# Minibinder substitutions against a Clostridium phage integrase N-terminal SAM-like domain-containing protein

Target sequence: MSELRNKMKMYMELKGYSSITIKYYLRNISNFAKFYNKSPQLLGEKEINGYLYYCITEKQLTERSVNIIYSTLKLLYTKILM

Starting binder: MSYRERYERLLRRLARVSPEAARALERVVARGGPPDEPDVRLDRVLDRLDALIFVARRVDEGIAFLLRQIAQIYREARAERAAR

Backbone model:
């Protein structure tokens, strides 16, 4: 987790993301990993979809909040974990 | 056909395509009520359905289509209530 967290943080800093956005994205990744009790490297599209459904049904998150979480995970898997 | 019967048929089809999406829908309905319940929170259920559709369309348009059909039942119920 710490290597992955650092890689994500460094990437987002290089791309010019605000410190506030980086904080939220890193938290989103942490919450995702904790939900499955596994490193994101061991998870995939099925787990992403299940987590987003959980956020909707159990956490009652808004569509906008769910979209931000989706954007976080998309960035992680397409740019960091490729 | 009643709202309940239409809902149940669509839920059964959804469960065959995606048990995960069907379970999510059932949790939404458990909180907000089925479409024929007198005290159903129609706008709340529709809001939650929109969020489910947002996720579903990224997975499979078939799932999203079924969820939109279920949302239509709730929209019809809302229109009927407003007309009273």
């Amino acid at each position: 987790m710490s290597e992955l967290r650092n890689k994500m943080k460094m990437y987002m800093e290089l791309k010019g993301y605000s410190s506030i956005t980086i904080k939220y994205y890193l938290r989103n990744i942490s919450n995702f990993a904790k939900f499955y009790n596994k490193s994101p490297q061991l998870l995939g599209e099925k787990e992403i979809n299940g987590y987003l459904y959980y956020c909707i049904t159990e956490k009652q998150l808004t569509e906008r909040s769910v979209n931000i979480i989706y954007s976080t995970l998309k960035l992680l898997y397409t740019k960091i974990l490729m | 056909m009643s709202y309940r019967e239409r809902y149940e048929r669509l839920l059964r089809r959804l469960a065959r395509v995606s048990p995960e999406a069907a379970r999510a829908l059932e949790r939404v309905v458990a909180r907000g009520g089925p479409p024929d319940e007198p005290d159903v929170r129609l706008d709340r259920v529709l809001d939650r359905l929109d969020a489910l559709i947002f996720v579903a369309r990224r997975v499979d348009e078939g799932i999203a289509f079924l969820l939109r059909q279920i949302a239509q039942i709730y929209r019809e119920a809302r229109a009927e209530r407003a007309a009273r």

Every structure and effect described here is computed rather than measured.

## Isoleucine in place of Glu20

With isoleucine in place of Glu20, the binder is predicted to bind more loosely than the starting design. Glu20, on the binder's second helix, lies against target Tyr53 and hydrogen-bonds to the backbone of target Gly50. Isoleucine keeps the tyrosine contact but has no polar group for the bond. A new salt bridge from binder Arg31 to target Glu58 apparently does not compensate, so the starting design remains the incumbent.

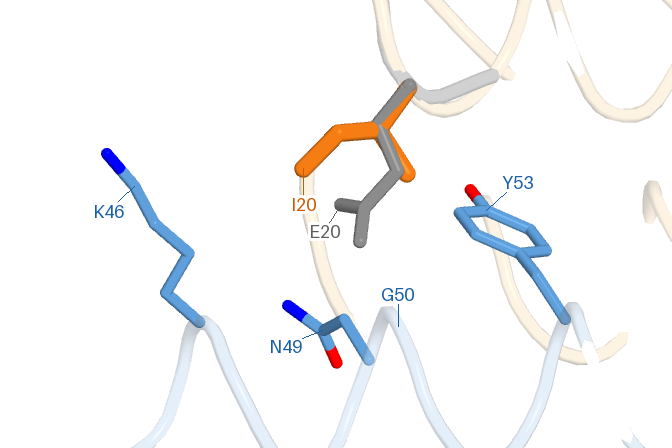
Isoleucine (orange) in place of binder Glu20 (gray), with target Lys46, Asn49, Gly50 and Tyr53 in blue. Here and below, any dashes link polar atoms that lie close in one sampled model; the discussion ignores those that don't recur across predictions.

## Lysine in place of Glu20

The computed effect of lysine in place of Glu20 is a large drop in binding. The Tyr53 contact again survives while the bond to Gly50 disappears. Lysine also reverses the charge in the neighborhood of target Lys46, which may be why it fares worse than isoleucine. Glu20 stays.

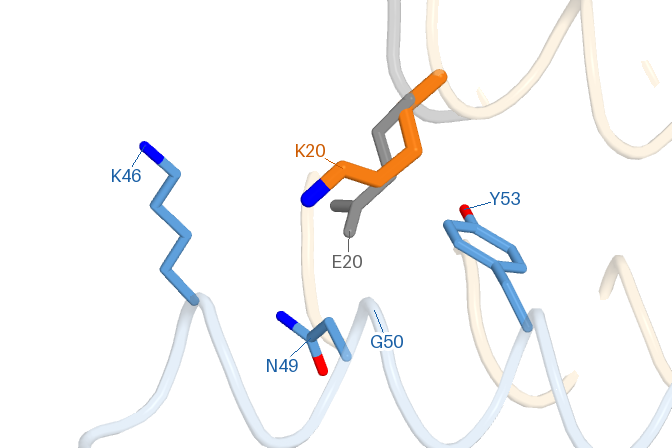
Lysine in place of binder Glu20, with target Lys46, Asn49, Gly50 and Tyr53.

## Methionine in place of Ala51

The mutant with methionine in place of Ala51 makes a far weaker predicted interaction than the incumbent. Ala51 sits on the binder's third helix with its methyl group against target Ile56. The mutant cannot be placed reliably on the target, so there are no new contacts to read. My inference is that the helix lies too close here to admit a long side chain.

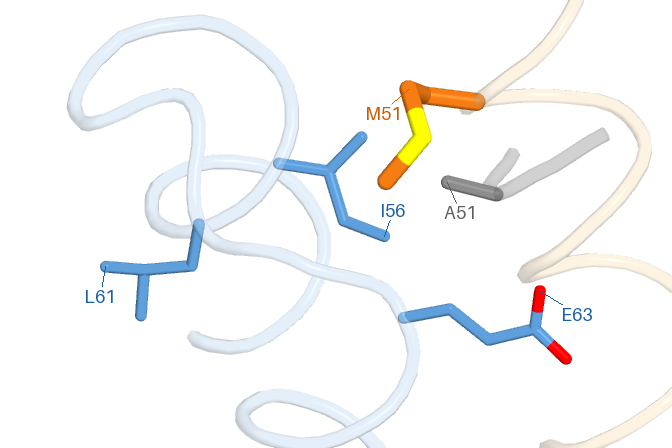
Methionine in place of binder Ala51, with target Ile56, Leu61 and Glu63.

## Glutamine in place of Arg58

Glutamine in place of Arg58 comes out as probably tighter in the prediction. Further along the third helix, the arginine simply rests on target Tyr70. Glutamine keeps that contact and adds a hydrogen bond, a natural pairing for an amide and a tyrosine hydroxyl. Binder Ala51 also gains contact with target Glu63, and binder Val55 with target Ile56, so the benefit may extend beyond one bond. This mutant becomes the incumbent.

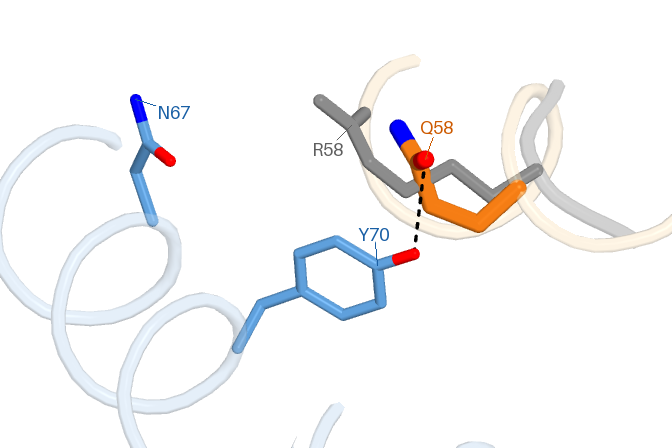
Glutamine in place of binder Arg58, with target Asn67 and Tyr70.

## Asparagine in place of Arg48

Asparagine in place of Arg48, compared with the incumbent, is predicted to reduce affinity. From the third helix, Arg48 hydrogen-bonds to the backbone of target Ile56 and Leu61 and lies against Ile56 and Gln60, where a target helix ends in a loop. The much shorter asparagine retains only the Ile56 contact.

The binder also shifts. It picks up contacts, including a salt bridge from its Arg44 to target Glu58, but its Glu20 and Ala24 leave target Tyr53 and its Arg27 leaves target Thr57. Arg48 seems to anchor the whole arrangement, and it is kept.

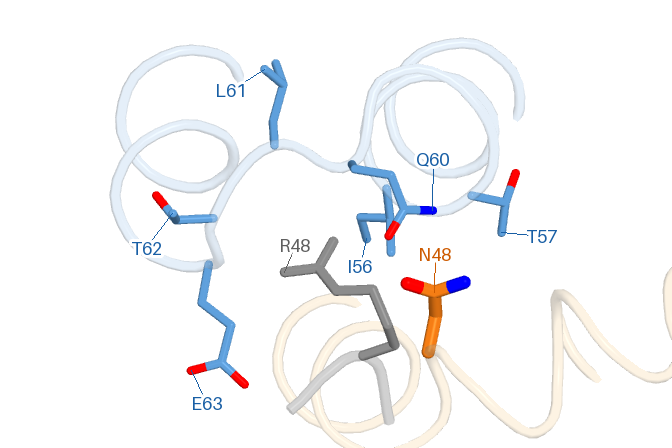
Asparagine in place of binder Arg48, with target Ile56, Thr57, Gln60, Leu61, Thr62 and Glu63.

## Glycine in place of Ala56

With glycine in place of Ala56, the binder is expected to bind much more loosely. This third-helix alanine only grazes target Tyr53, yet without it no dependable binding arrangement emerges. So small a contact hardly explains the loss. Glycine makes helices more flexible, and it may be unsettling the one that carries much of the interface.

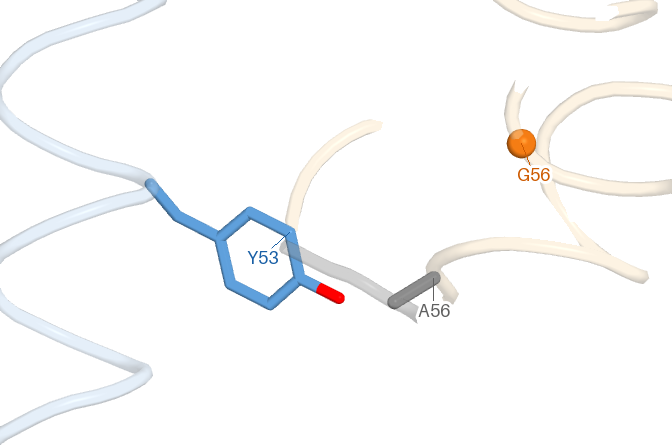
Glycine in place of binder Ala56, overlaid on the incumbent's pose, with target Tyr53.

## Asparagine in place of Glu20

For asparagine in place of Glu20, modelled binding falls far below the incumbent's. Both residues touch target Tyr53, and binder Phe54 even gains a contact with target Glu63. The Gly50 bond is already absent from this incumbent's model, so the contacts do not explain the drop. Isoleucine, lysine and asparagine all remove a negative charge, which suggests that the carboxylate itself matters.

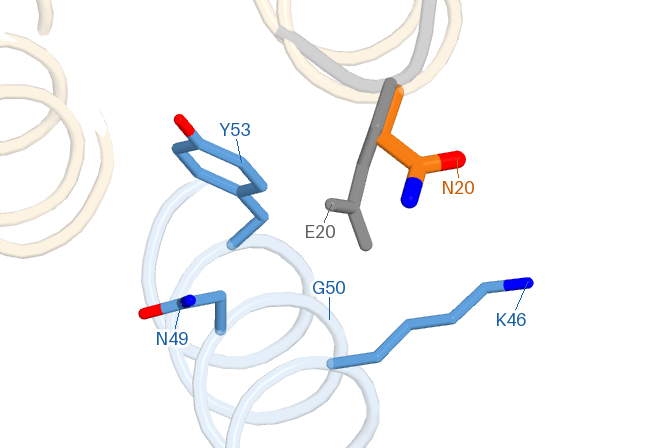
Asparagine in place of binder Glu20, with target Lys46, Asn49, Gly50 and Tyr53.

## Tryptophan in place of Phe54

The mutant with tryptophan in place of Phe54 keeps about the same predicted strength. Phe54, on the third helix, covers target Val66, Asn67 and Tyr70, and the larger ring extends to Glu63 as well. Binder Asp50 moves away from that like-charged glutamate, but binder Gln58 loses its bond to Tyr70. These changes may cancel out. The patch seems to accept either aromatic, and the incumbent keeps phenylalanine.

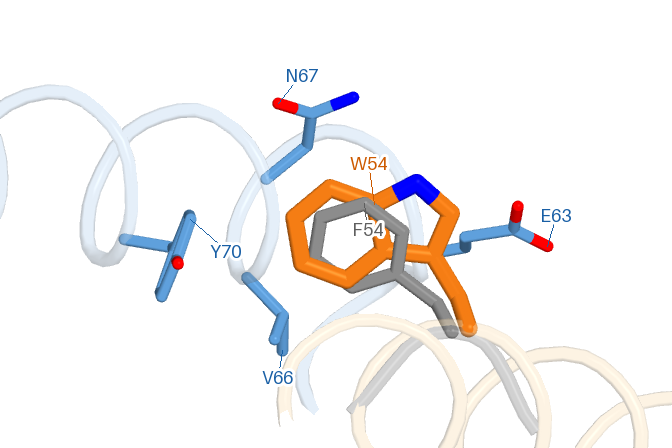
Tryptophan in place of binder Phe54, with target Glu63, Val66, Asn67 and Tyr70.

## Phenylalanine in place of Arg31

Phenylalanine in place of Arg31 comes out as probably indistinguishable from the incumbent in predicted binding. Near the end of the second helix, Arg31 bonds to the backbone of target Thr57, forms a salt bridge with Glu58 and touches Gln60. Phenylalanine makes no lasting target contact. Arg31 stays, but its interactions look dispensable, perhaps because exposed polar contacts compete with water.

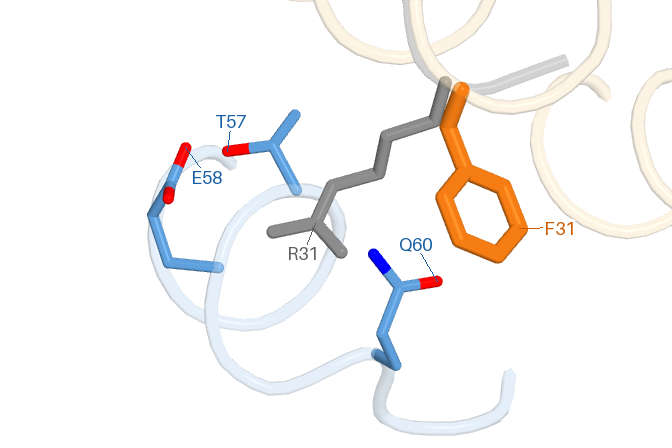
Phenylalanine in place of binder Arg31, with target Thr57, Glu58 and Gln60.

## Lysine in place of Ala24

Lysine in place of Ala24 is predicted to reduce affinity sharply. Ala24, a helical turn beyond Glu20, sits against target Tyr53, whereas the mutant has no trustworthy placement on the target. A long, charged side chain probably cannot fit where a methyl group meets the ring, so alanine stays.

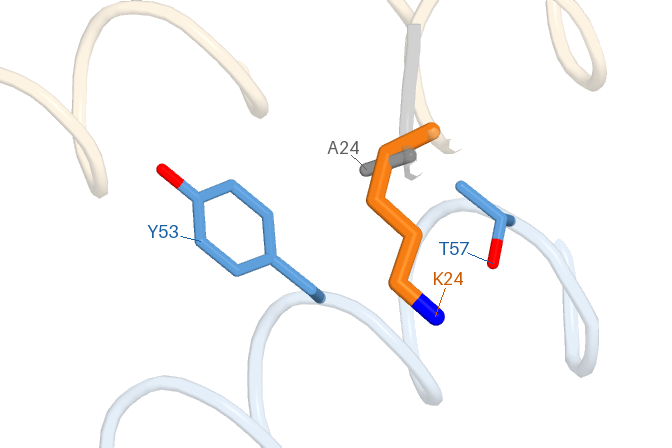
Lysine in place of binder Ala24, with target Tyr53 and Thr57.

## Histidine in place of Gly32

With histidine in place of Gly32, the binder is predicted to bind tighter. The glycine, at the end of the second helix, has no stable contact with the target. Histidine can donate or accept a hydrogen bond, and here it forms one with Gln60 in the target's loop. That appears to outweigh the loss of contact between binder Val55 and target Ile56. The new incumbent carries His32 and Gln58.

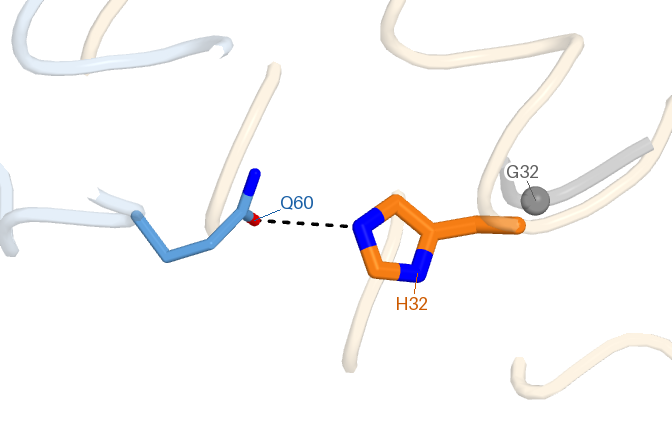
Histidine in place of binder Gly32, with target Gln60.

## Glutamine in place of Val59

The computed effect of glutamine in place of Val59 is an improvement in binding over the incumbent. Val59, late in the third helix, touches target Asn49. Glutamine preserves that contact and adds a hydrogen bond to target Tyr53. Its longer, polar side chain plausibly suits a spot where the tyrosine offers a hydroxyl as well as a ring. Gln59 joins His32 and Gln58 in the incumbent.

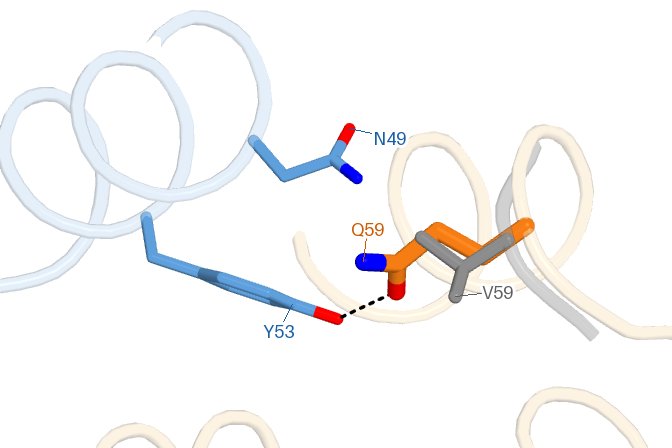
Glutamine in place of binder Val59, with target Asn49 and Tyr53.

## Isoleucine in place of Val28

The mutant with isoleucine in place of Val28 loses a great deal of predicted strength. Val28, on the second helix, only brushes target Thr57, but with one extra carbon the complex can no longer be modelled with confidence. The contacts offer no explanation, though crowding at the interface or within the binder is possible. Valine is retained.

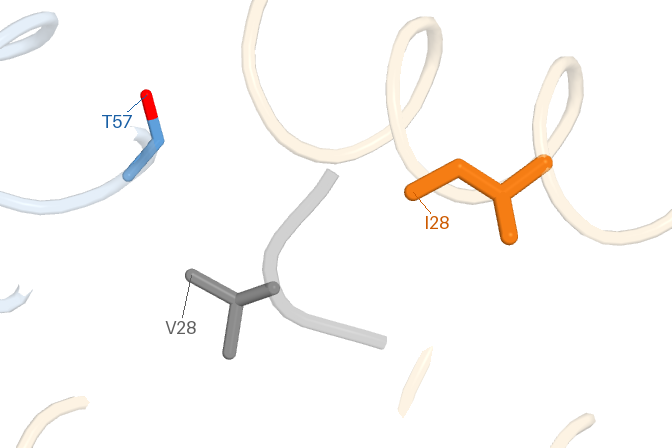
Isoleucine in place of binder Val28, overlaid on the incumbent's pose, with target Thr57.

## Phenylalanine in place of Leu67

Phenylalanine in place of Leu67 comes out about level with the incumbent in predicted binding. Leu67, on the fourth helix, has no consistent target contact, and phenylalanine only just reaches target Tyr53. The bond from binder Gln58 to target Tyr70, missing in the incumbent, returns without evident benefit. A glancing aromatic contact seems to add little, and the substitution is not kept.

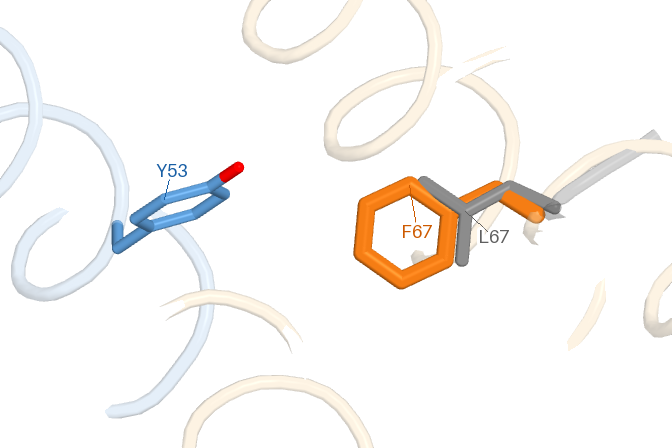
Phenylalanine in place of binder Leu67, with target Tyr53.

## Methionine in place of Gln59

Methionine in place of Gln59 is predicted to cut affinity by a wide margin. It has similar reach and still touches target Asn49, but the hydrogen bond to target Tyr53 is gone. Valine and methionine both lack that bond and both trail glutamine, which points to the amide, more than length, as the useful feature. Gln59 stays.

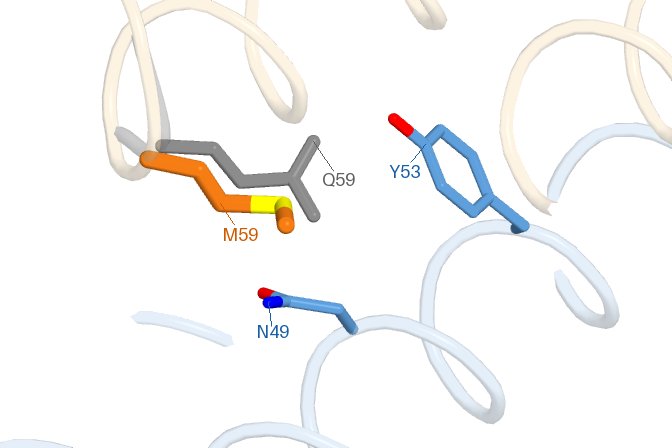
Methionine in place of binder Gln59, with target Asn49 and Tyr53.

## Aspartate in place of Ala51

With aspartate in place of Ala51, the binder is expected to bind far more loosely. Ala51 now fits against target Ile56 and Glu63, while the mutant yields no reliable complex. Aspartate would put a negative charge beside a hydrophobic residue and another acid. Since uncharged methionine also fares badly, limited room is the likelier common cause, with repulsion perhaps adding to it.

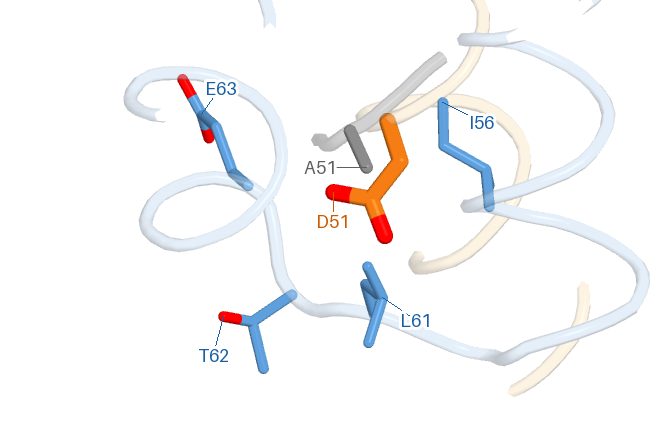
Aspartate in place of binder Ala51, with target Ile56, Leu61, Thr62 and Glu63.

## Valine in place of Ile73

For valine in place of Ile73, modelled binding is comparable to the incumbent's. Neither side chain makes a sustained target contact from this fourth-helix position, so trimming one carbon presumably leaves the interface alone. The incumbent is unchanged.

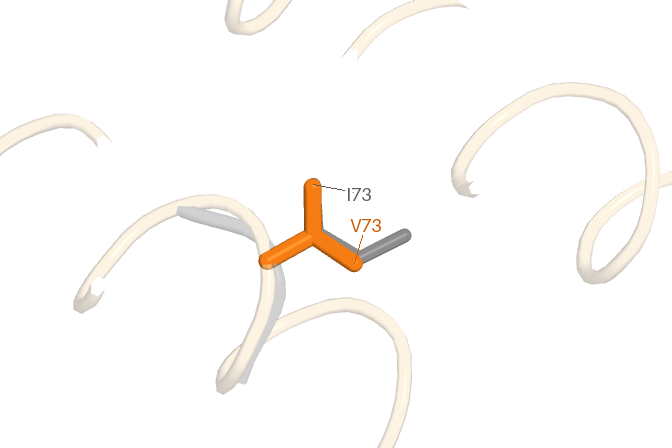
Valine in place of binder Ile73, with no target residue near enough to draw.

## Alanine in place of Arg23

The mutant with alanine in place of Arg23 holds roughly the incumbent's predicted strength. Although this position neighbors Ala24 on the second helix, neither arginine nor alanine engages the target steadily from it. The charge seems unnecessary for the interface, but removing it gains nothing, so Arg23 stays.

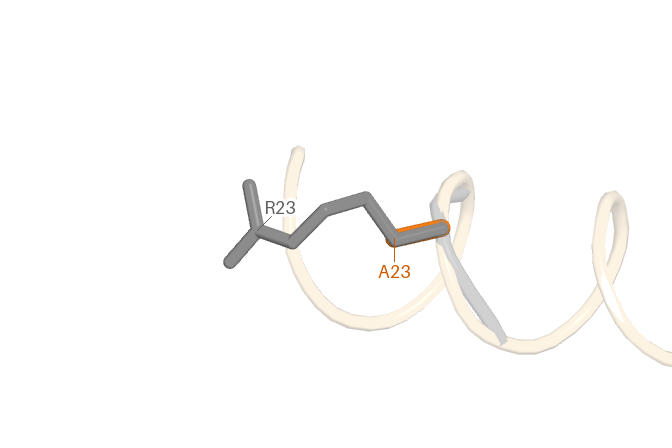
Alanine in place of binder Arg23, with no target residue near enough to draw.

## The final design and what the predictions favor

The best design has histidine in place of Gly32, glutamine in place of Arg58 and glutamine in place of Val59. Its interface is modelled with confidence, and it is predicted to bind far better than the starting design.

Final binder: MSYRERYERLLRRLARVSPEAARALERVVARHGPPDEPDVRLDRVLDRLDALIFVARQQDEGIAFLLRQIAQIYREARAERAAR

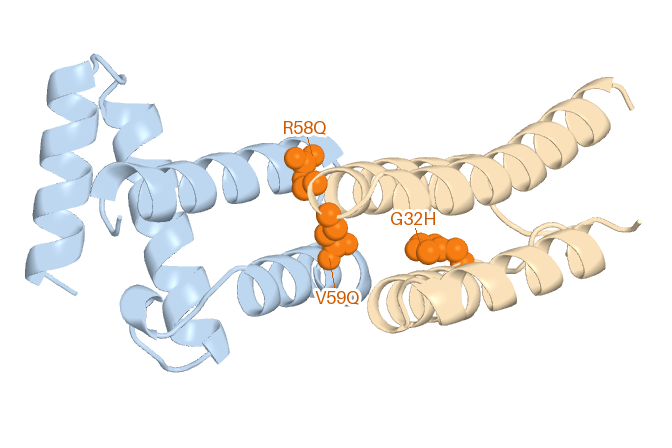
The final complex, with the target in pale blue, the binder in pale orange and the substituted side chains as orange spheres.

The predictions favor a binder whose second and third helices close around target Tyr53 and Ile56. Binder Leu52 touches both and Val55 touches target Leu52 and Tyr53, though neither position is varied here. Alanines at binder positions 24 and 51 appear to allow the close approach, and an aromatic at 54 covers target Val66, Asn67 and Tyr70.

Around that core, the models favor well-placed polar groups on the binder: glutamate at 20 by target Gly50, arginine at 48 for the backbone of Ile56 and Leu61, histidine at 32 for Gln60, and glutamine at 59 for Tyr53. Glutamine is also preferred to arginine at 58, against target Tyr70, although its hydrogen bond comes and goes and is absent from the final model. Binder positions 23, 31, 67 and 73 tolerate the substitutions tried, without gain.

The predictions argue against removing the binder's acid at 20, shortening Arg48, enlarging Ala24, Val28 or Ala51, putting glycine at 56, or trading the amide at 59 for a nonpolar side chain.